# Fitting a minibinder to an oxidoreductase dimerisation domain

How can a small protein grip a site that mixes polar backbone, greasy side chains and charged lysines? It must cover the nonpolar surface while replacing the hydrogen bonds that displaced water once supplied. Our target is a bacterial pyridine nucleotide-disulphide oxidoreductase dimerisation domain-containing protein.

Target: MAYEKTTFDLSDLDRAISERNNYGMVKVLTKPGKDQILGAAICGPHAGDLLSEFVLSMKHGIGLNKILGTIHAYPTYAEAAKLTAGVWRKNHAPDWVFGLLQTYHRWRRNA

Starting 77-residue binder: PEEVSMAYGKSGVVYSFSFDPDLLSEEGMERFLERFDERSDELLELAYPPGSEEYRSIARILKDEAREYYRQLLAQR

Folding the sequences together gives this model.
């Protein structure tokens, strides 16, 4: 099965940092070019608790875009799922979006 | 305590493992991953009918990712 990988390192999770317990990772596999979750693995503290959001999402066909658009309490370990979806979204910004930003910057610099 | 939790595929199998970080060593890692492989294989046979190799492949990939993460963590200690 073709897939794409997205990784979020819990060393960047504010709640884990504040508890001096910031190790671990979230790895999500999706269909290529889609936010559909094929599977997830979580290593580190509270991994079993953190997995529940992915289990629920997969059962009901909820993709990473909807996870990203869901309010998550701050600061919590549960926020890791939203941040992982954020990594996925950043990696799937269309190339034309970056082209537009480059054109906009050139336009602004043009006297 | 350190944990590994994984979920697979459509209507996928869910399991979680905890282990003592004080036992984290190459030998301890290999024993942990061996038990993990055995248990996940049992659960995959129960949850997915024969011919579900795509979802079994996803499970194997995620197991390898967890294994690699912990090998890297051990190397940093």
């Amino acid at each position: 099965m073709a897939y794409e990988k997205t990784t979020f390192d819990l060393s960047d999770l504010d709640r884990a940092i504040s508890e001096r317990n910031n190790y671990g990772m979230v790895k999500v596999l999706t269909k290529p070019g889609k936010d559909q979750i094929l599977g997830a693995a979580i290593c580190g503290p509270h991994a079993g608790d953190l997995l529940s959001e992915f289990v629920l999402s997969m059962k009901h066909g909820i993709g990473l875009n909807k996870i990203l658009g869901t309010i998550h309490a701050y600061p919590t370990y549960a926020e890791a799922a939203k941040l992982t979806a954020g990594v996925w979204r950043k990696n799937h910004a269309p190339d034309w979006v970056f082209g537009l930003l480059q054109t906009y910057h050139r336009w602004r610099r043009n006297a | 305590p350190e944990e590994v939790s994984m979920a697979y595929g459509k209507s996928g199998v869910v399991y979680s493992f905890s282990f003592d970080p004080d036992l984290l060593s190459e030998e301890g890692m290999e024993r942990f991953l061996e038990r993990f492989d055995e248990r996940s294989d049992e659960l995959l046979e129960l949850a997915y009918p024969p011919g579900s190799e795509e979802y079994r492949s996803i499970a194997r990939i995620l197991k390898d990712e967890a294994r690699e993460y912990y090998r890297q963590l051990l190397a940093q200690r």

All structures and binding changes here are computed predictions, not measurements. Residues are the binder's unless marked as the target's.

At the start, the binder's first strand pairs with the target's backbone, and its third helix lies across the target's sheet. Each trial is compared with the working design, the best so far.

## Trial 1: Y55F and L62Y

Problem: Is predicted binding impaired by Y55F with L62Y?

Solution: Yes, severely. Tyr55 has no stable contact, but Leu62 rests on target Leu29, Gly39, Ala40 and Ala41. Tyrosine may be too bulky there, though the variant yields no reliable pose to inspect.

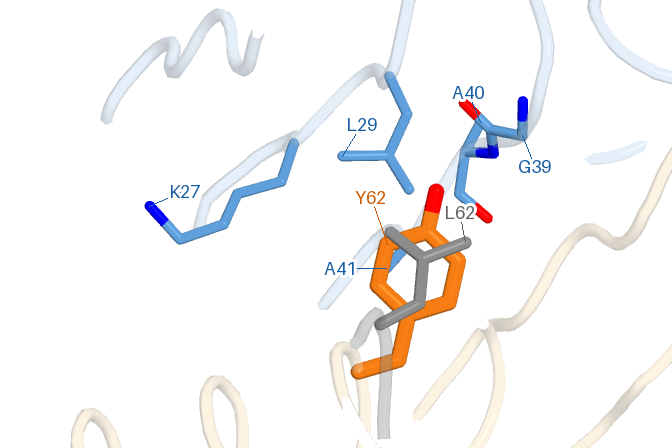
L62Y near target Leu29 and Ala41, with the old side chain gray, the new orange and the target's residues blue. Throughout, dashed lines are the polar contacts of just the one model drawn; the description keeps to bonds found in a majority of the models.

## Trial 2: I61E and E65M

Problem: Estimate whether I61E with E65M improves, impairs or maintains binding.

Solution: It likely maintains it. Met65 gives up salt bridges to target Lys5 and Lys27 but packs against target Lys27 and Ala41. Glu61 keeps isoleucine's neighbours, hydrogen-bonds to target Tyr3 and bridges to target Lys5, perhaps compensating. Neither change is kept.

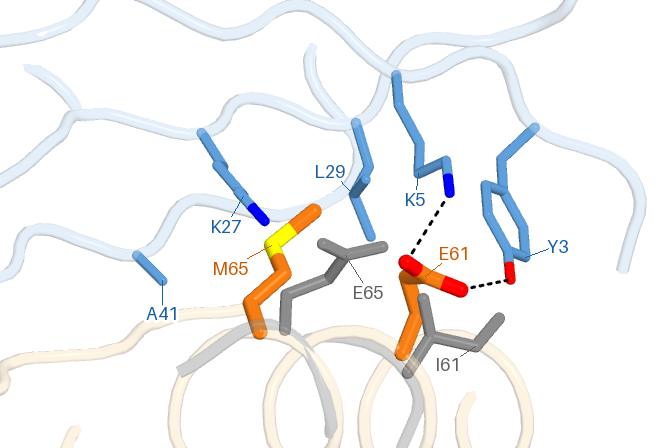
I61E and E65M among target Tyr3, Lys5 and Lys27.

## Trial 3: E3V and I58S

Problem: How is the E3V, I58S variant predicted to fare?

Solution: Far worse, with no dependable pose. Glu3 hydrogen-bonds to the backbone of target Ala47 and Gly48, which valine's side chain cannot do. Ile58 covers target Met1, Leu29 and Leu38, a greasy patch ill suited to serine. Either loss could matter.

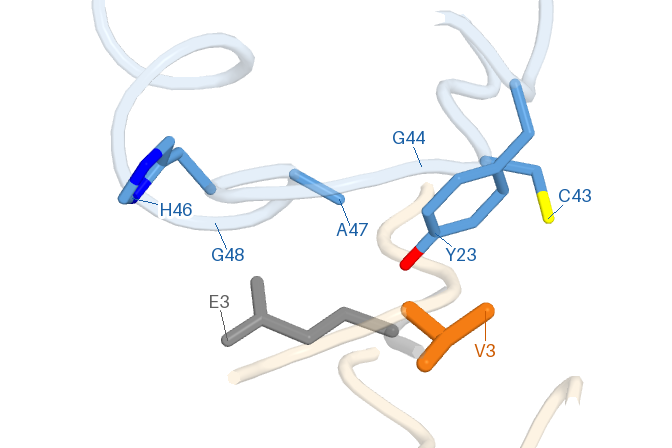
E3V beside target His46, Ala47 and Gly48.

## Trial 4: E2L and E54D

Problem: Is predicted binding impaired by E2L with E54D?

Solution: Not at all; it is enhanced. Residue 2 leaves target Tyr23, and the shorter Asp54 only grazes target Met1. These losses hardly explain a gain, but the pose shifts: the first strand surrenders its pairing, and the second takes over along target Leu38 to Ile42. Both changes enter the working design.

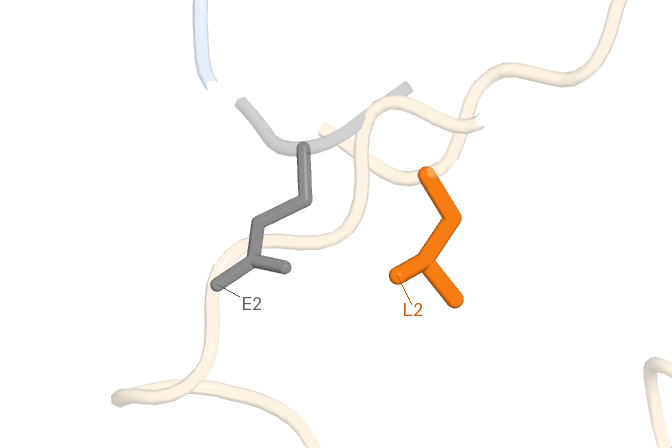
E2L, with the old binder overlaid on the new pose.

## Trial 5: Y15S and S57G

Problem: Estimate the effect of Y15S with S57G on binding.

Solution: Binding is likely impaired. Tyr15 pairs with the backbone of target Ala40 and Ile42; Ser15 does not, and the first strand returns. Gly57 loses a faint contact with target Met1. Serine may support the strand less well, or glycine may loosen the helix.

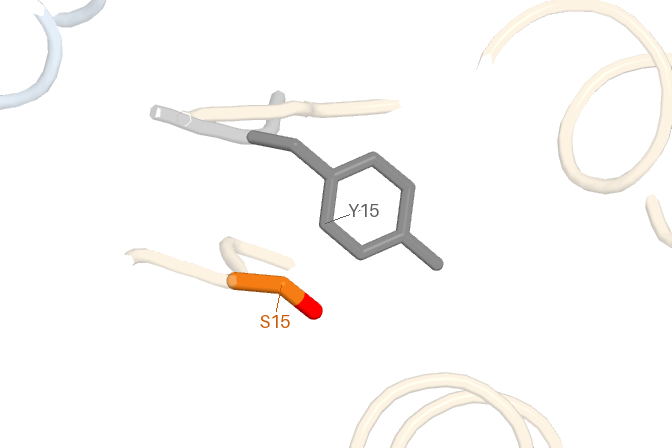
Y15S, with the old binder overlaid on the new pose.

## Trial 6: S18F and Y70Q

Problem: How should the S18F, Y70Q variant fare?

Solution: Far worse, by prediction. Ser18 and Tyr70 both hydrogen-bond to the backbone of target Gly44, and Tyr70 also leans on target Cys43. Neither replacement holds a contact, plausibly freeing this end of the interface.

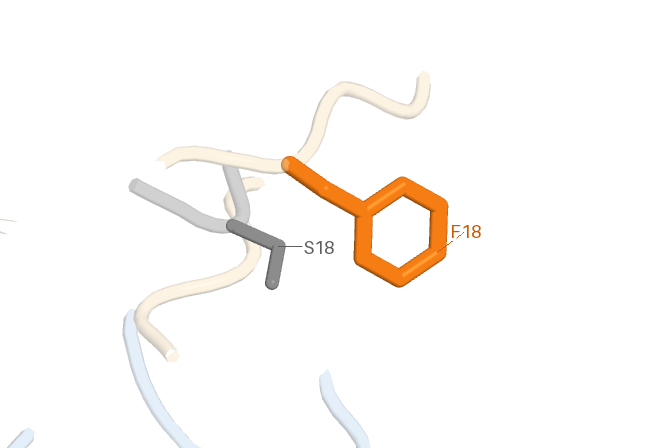
S18F, with the old binder overlaid on the new pose.

## Trial 7: V13F and E65D

Problem: Do V13F and E65D impair modelled binding?

Solution: Yes, greatly. Phe13 loses valine's backbone bonds to target Leu38 and Ala40. Asp65 keeps both salt bridges, though it stops packing on target Lys5. The broken strand pairing seems the likelier cause.

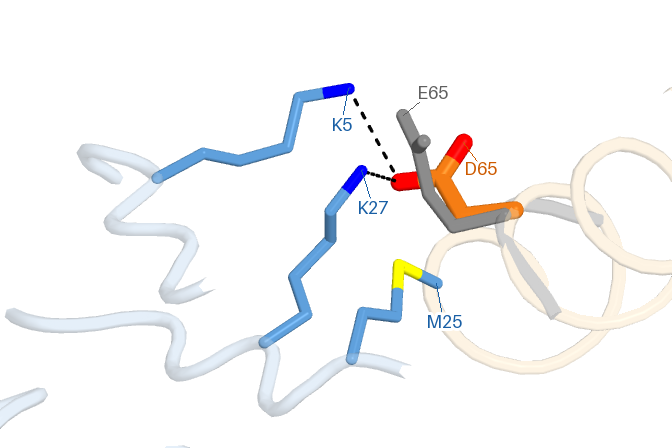
E65D beside target Lys5 and Lys27.

## Trial 8: S5A and R71E

Problem: Estimate whether S5A with R71E improves, impairs or maintains binding.

Solution: It likely improves it. Ala5, like serine, only brushes target Leu51, and position 71 stays out of contact. Asp54 settles against target Met1, while Ser11 and Ser18 lose hydrogen bonds, so the contacts offer no clear explanation. Both changes join the working design.

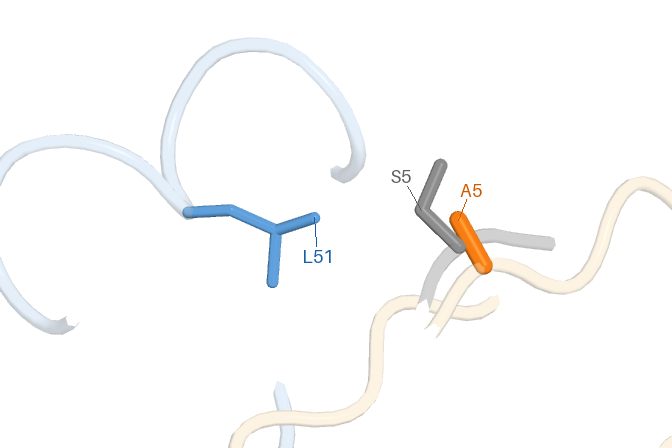
S5A near target Leu51.

## Trial 9: S16T and G51D

Problem: How is the S16T, G51D variant expected to fare?

Solution: Much worse. Ser16 nestles against target Ala47 and Leu51, whereas Thr16 merely skims target Gly48. Val13 unpairs and the first strand returns. Threonine's extra methyl may crowd the site, though the noncontacting loop position 51 could also contribute.

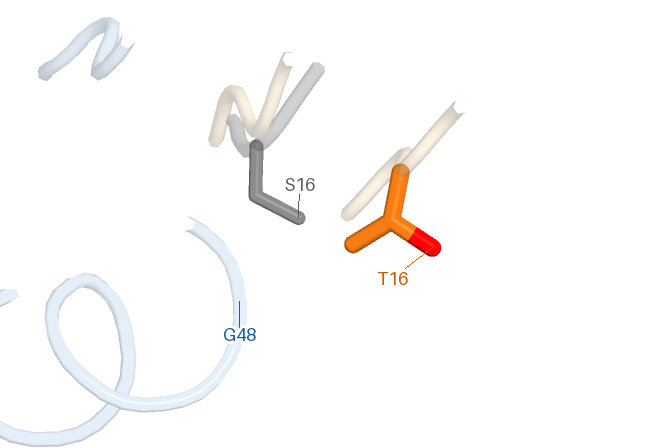
S16T near target Gly48, with the old binder overlaid.

## Trial 10: S16T and Y69F

Problem: Is predicted binding impaired by S16T with Y69F?

Solution: Yes, sharply. Thr16 again leaves its niche as the pose shifts. Phe69 still packs on target Gly24, Met25 and Cys43, but lacks the hydroxyl that bonds to the glycine's backbone. That bond's separate worth is unknown.

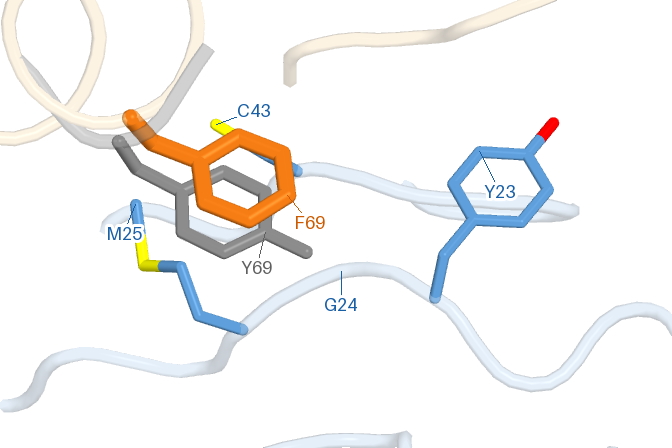
Y69F beside target Gly24, Met25 and Cys43.

## Trial 11: E30Q and K63P

Problem: Estimate the effect of E30Q with K63P on binding.

Solution: It is likely badly impaired, and no credible pose emerges. Neither original residue steadily touches the target. Proline lacks the amide hydrogen a helix needs, so it may distort the third helix beside Leu62.

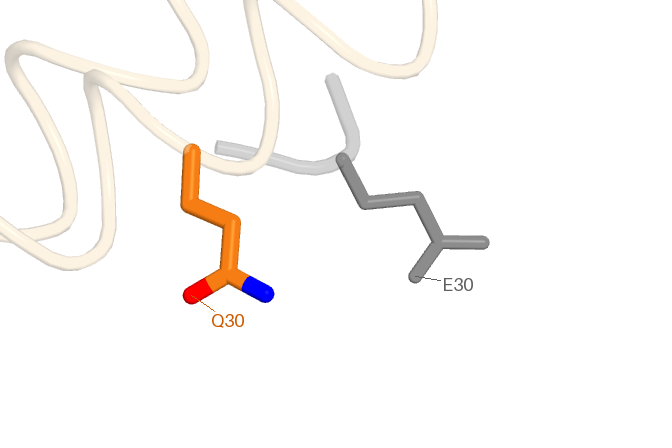
E30Q, with the variant overlaid on the earlier pose.

## Trial 12: Y15R and E30Q

Problem: How does the Y15R, E30Q variant fare in the prediction?

Solution: Far worse. Arg15 loses tyrosine's backbone pairing, Val13 unpairs, and Gln30 remains out of contact. Serine and arginine can both make backbone bonds, so the aromatic ring may help indirectly, by steadying the strand.

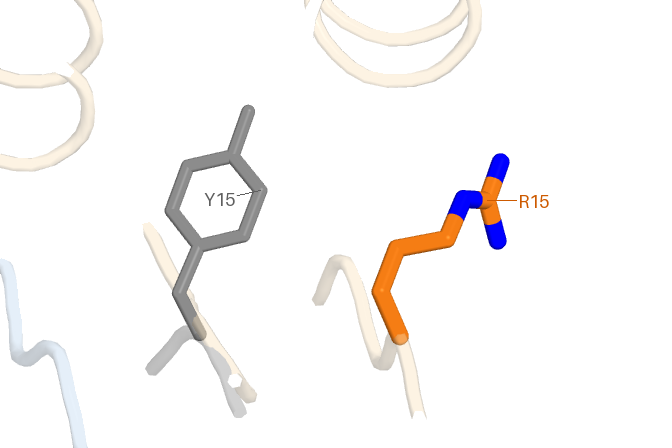
Y15R, with the old binder overlaid on the new pose.

## Trial 13: S16T and L23D

Problem: Do S16T and L23D impair expected binding?

Solution: Yes, heavily. Position 23 makes no stable contact, while Thr16 again slips from target Ala47 and Leu51. The same shift with three different partners implicates threonine, although it is never tested alone.

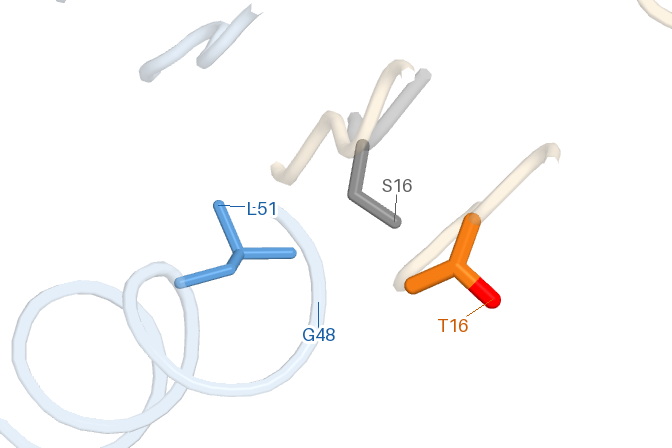
S16T near target Gly48 and Leu51, with the old binder overlaid.

## Trial 14: S18R and G28E

Problem: Estimate whether S18R with G28E improves, impairs or maintains binding.

Solution: It likely impairs it greatly. Ser18 lightly touches target Gly44 and Ala47; Arg18 touches neither, and Val13 unpairs. Like phenylalanine, arginine may be too large, though replacing the noncontacting Gly28 could also strain its loop.

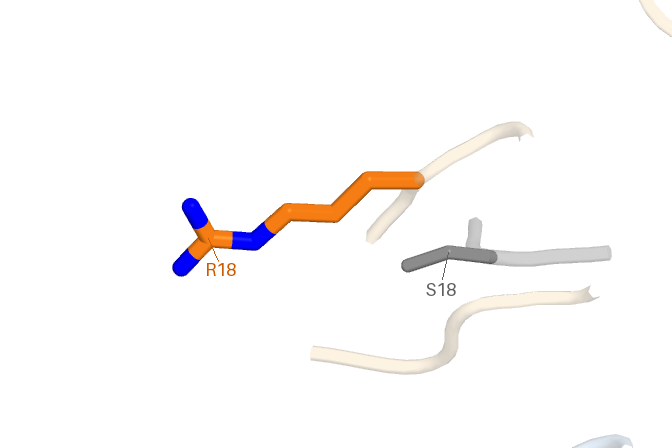
S18R, with the old binder overlaid on the new pose.

## Trial 15: P21D and L62I

Problem: How is the P21D, L62I variant predicted to fare?

Solution: Much worse. Ile62 keeps leucine's contacts, but Asp21 loses proline's packing on target Tyr23, and the pose shifts. A small nonpolar ring probably suits that aromatic neighbour better than a charge.

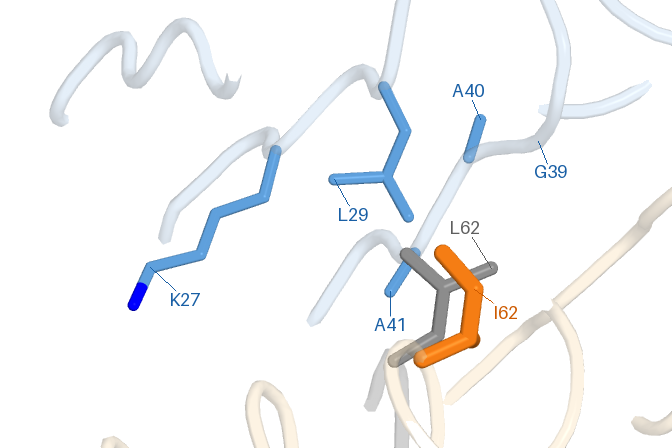
L62I against target Leu29, Gly39, Ala40 and Ala41.

## Trial 16: P21W and E65Q

Problem: Is computed binding impaired by P21W with E65Q?

Solution: Yes, strongly. Trp21 also leaves target Tyr23, suggesting that proline's shape matters beyond greasiness. Gln65 trades both salt bridges for a hydrogen bond to target Lys27, and Val13 unpairs. Either change could be responsible.

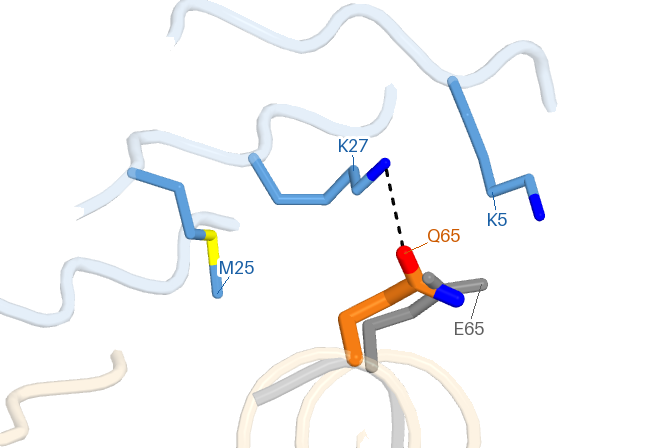
E65Q beside target Lys5 and Lys27.

## Trial 17: V14D and I61A

Problem: Estimate the effect of V14D with I61A on binding.

Solution: It is likely greatly impaired. Val14 fits among target Ala40, Leu51, Phe54 and Met58, where burying a charge should be costly; Asp14 only grazes the leucine. Ala61 keeps target Tyr3 but loses target Leu29, and Val13 and Tyr15 lose backbone bonds.

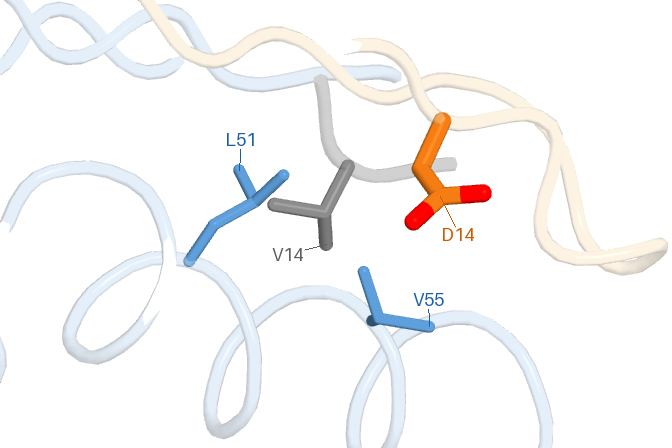
V14D near target Leu51 and Val55, with the old binder overlaid.

## What this target wants

The best design comes from trial 8 and carries E2L, S5A, E54D and R71E. It has a confidently modelled interface and is predicted to bind far better than the start.

Final sequence: PLEVAMAYGKSGVVYSFSFDPDLLSEEGMERFLERFDERSDELLELAYPPGSEDYRSIARILKDEAREYYEQLLAQR

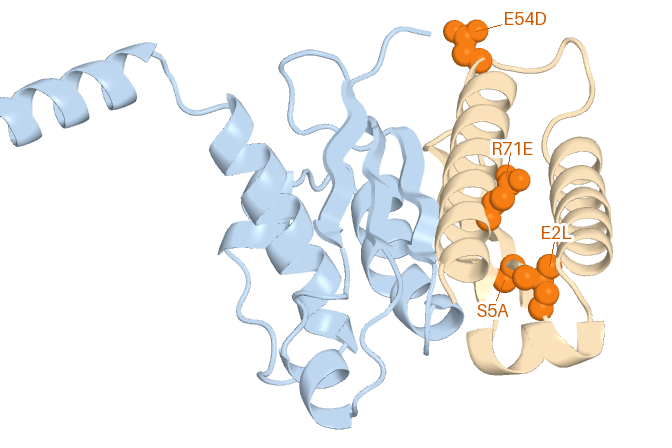
The final complex, with the target pale blue, the binder pale orange and changed side chains as orange spheres.

Because changes come in pairs, lessons about single residues remain inferences. The predictions favor pairing through the second strand, with Val13, Tyr15 and Phe17 bonding to the target's backbone from Leu38 to Gly44. They favor a compact hydrophobe at 14, small serines at 16 and 18, and proline at 21 against target Tyr23.

On the third helix, they favor aliphatic side chains at 58 and 62, a long side chain at 61, and tyrosines at 69 and 70 that both pack and hydrogen-bond. An acid should lie within reach of the target's lysines: Glu65 serves, and Glu61 with Met65 does about as well.

They disfavor charge at 14, extra bulk at 13, 16, 18 or 62, replacing Tyr15 or Pro21, and proline within the third helix. Above all, they favor keeping the second strand paired, since most weaker variants lose part of that pairing.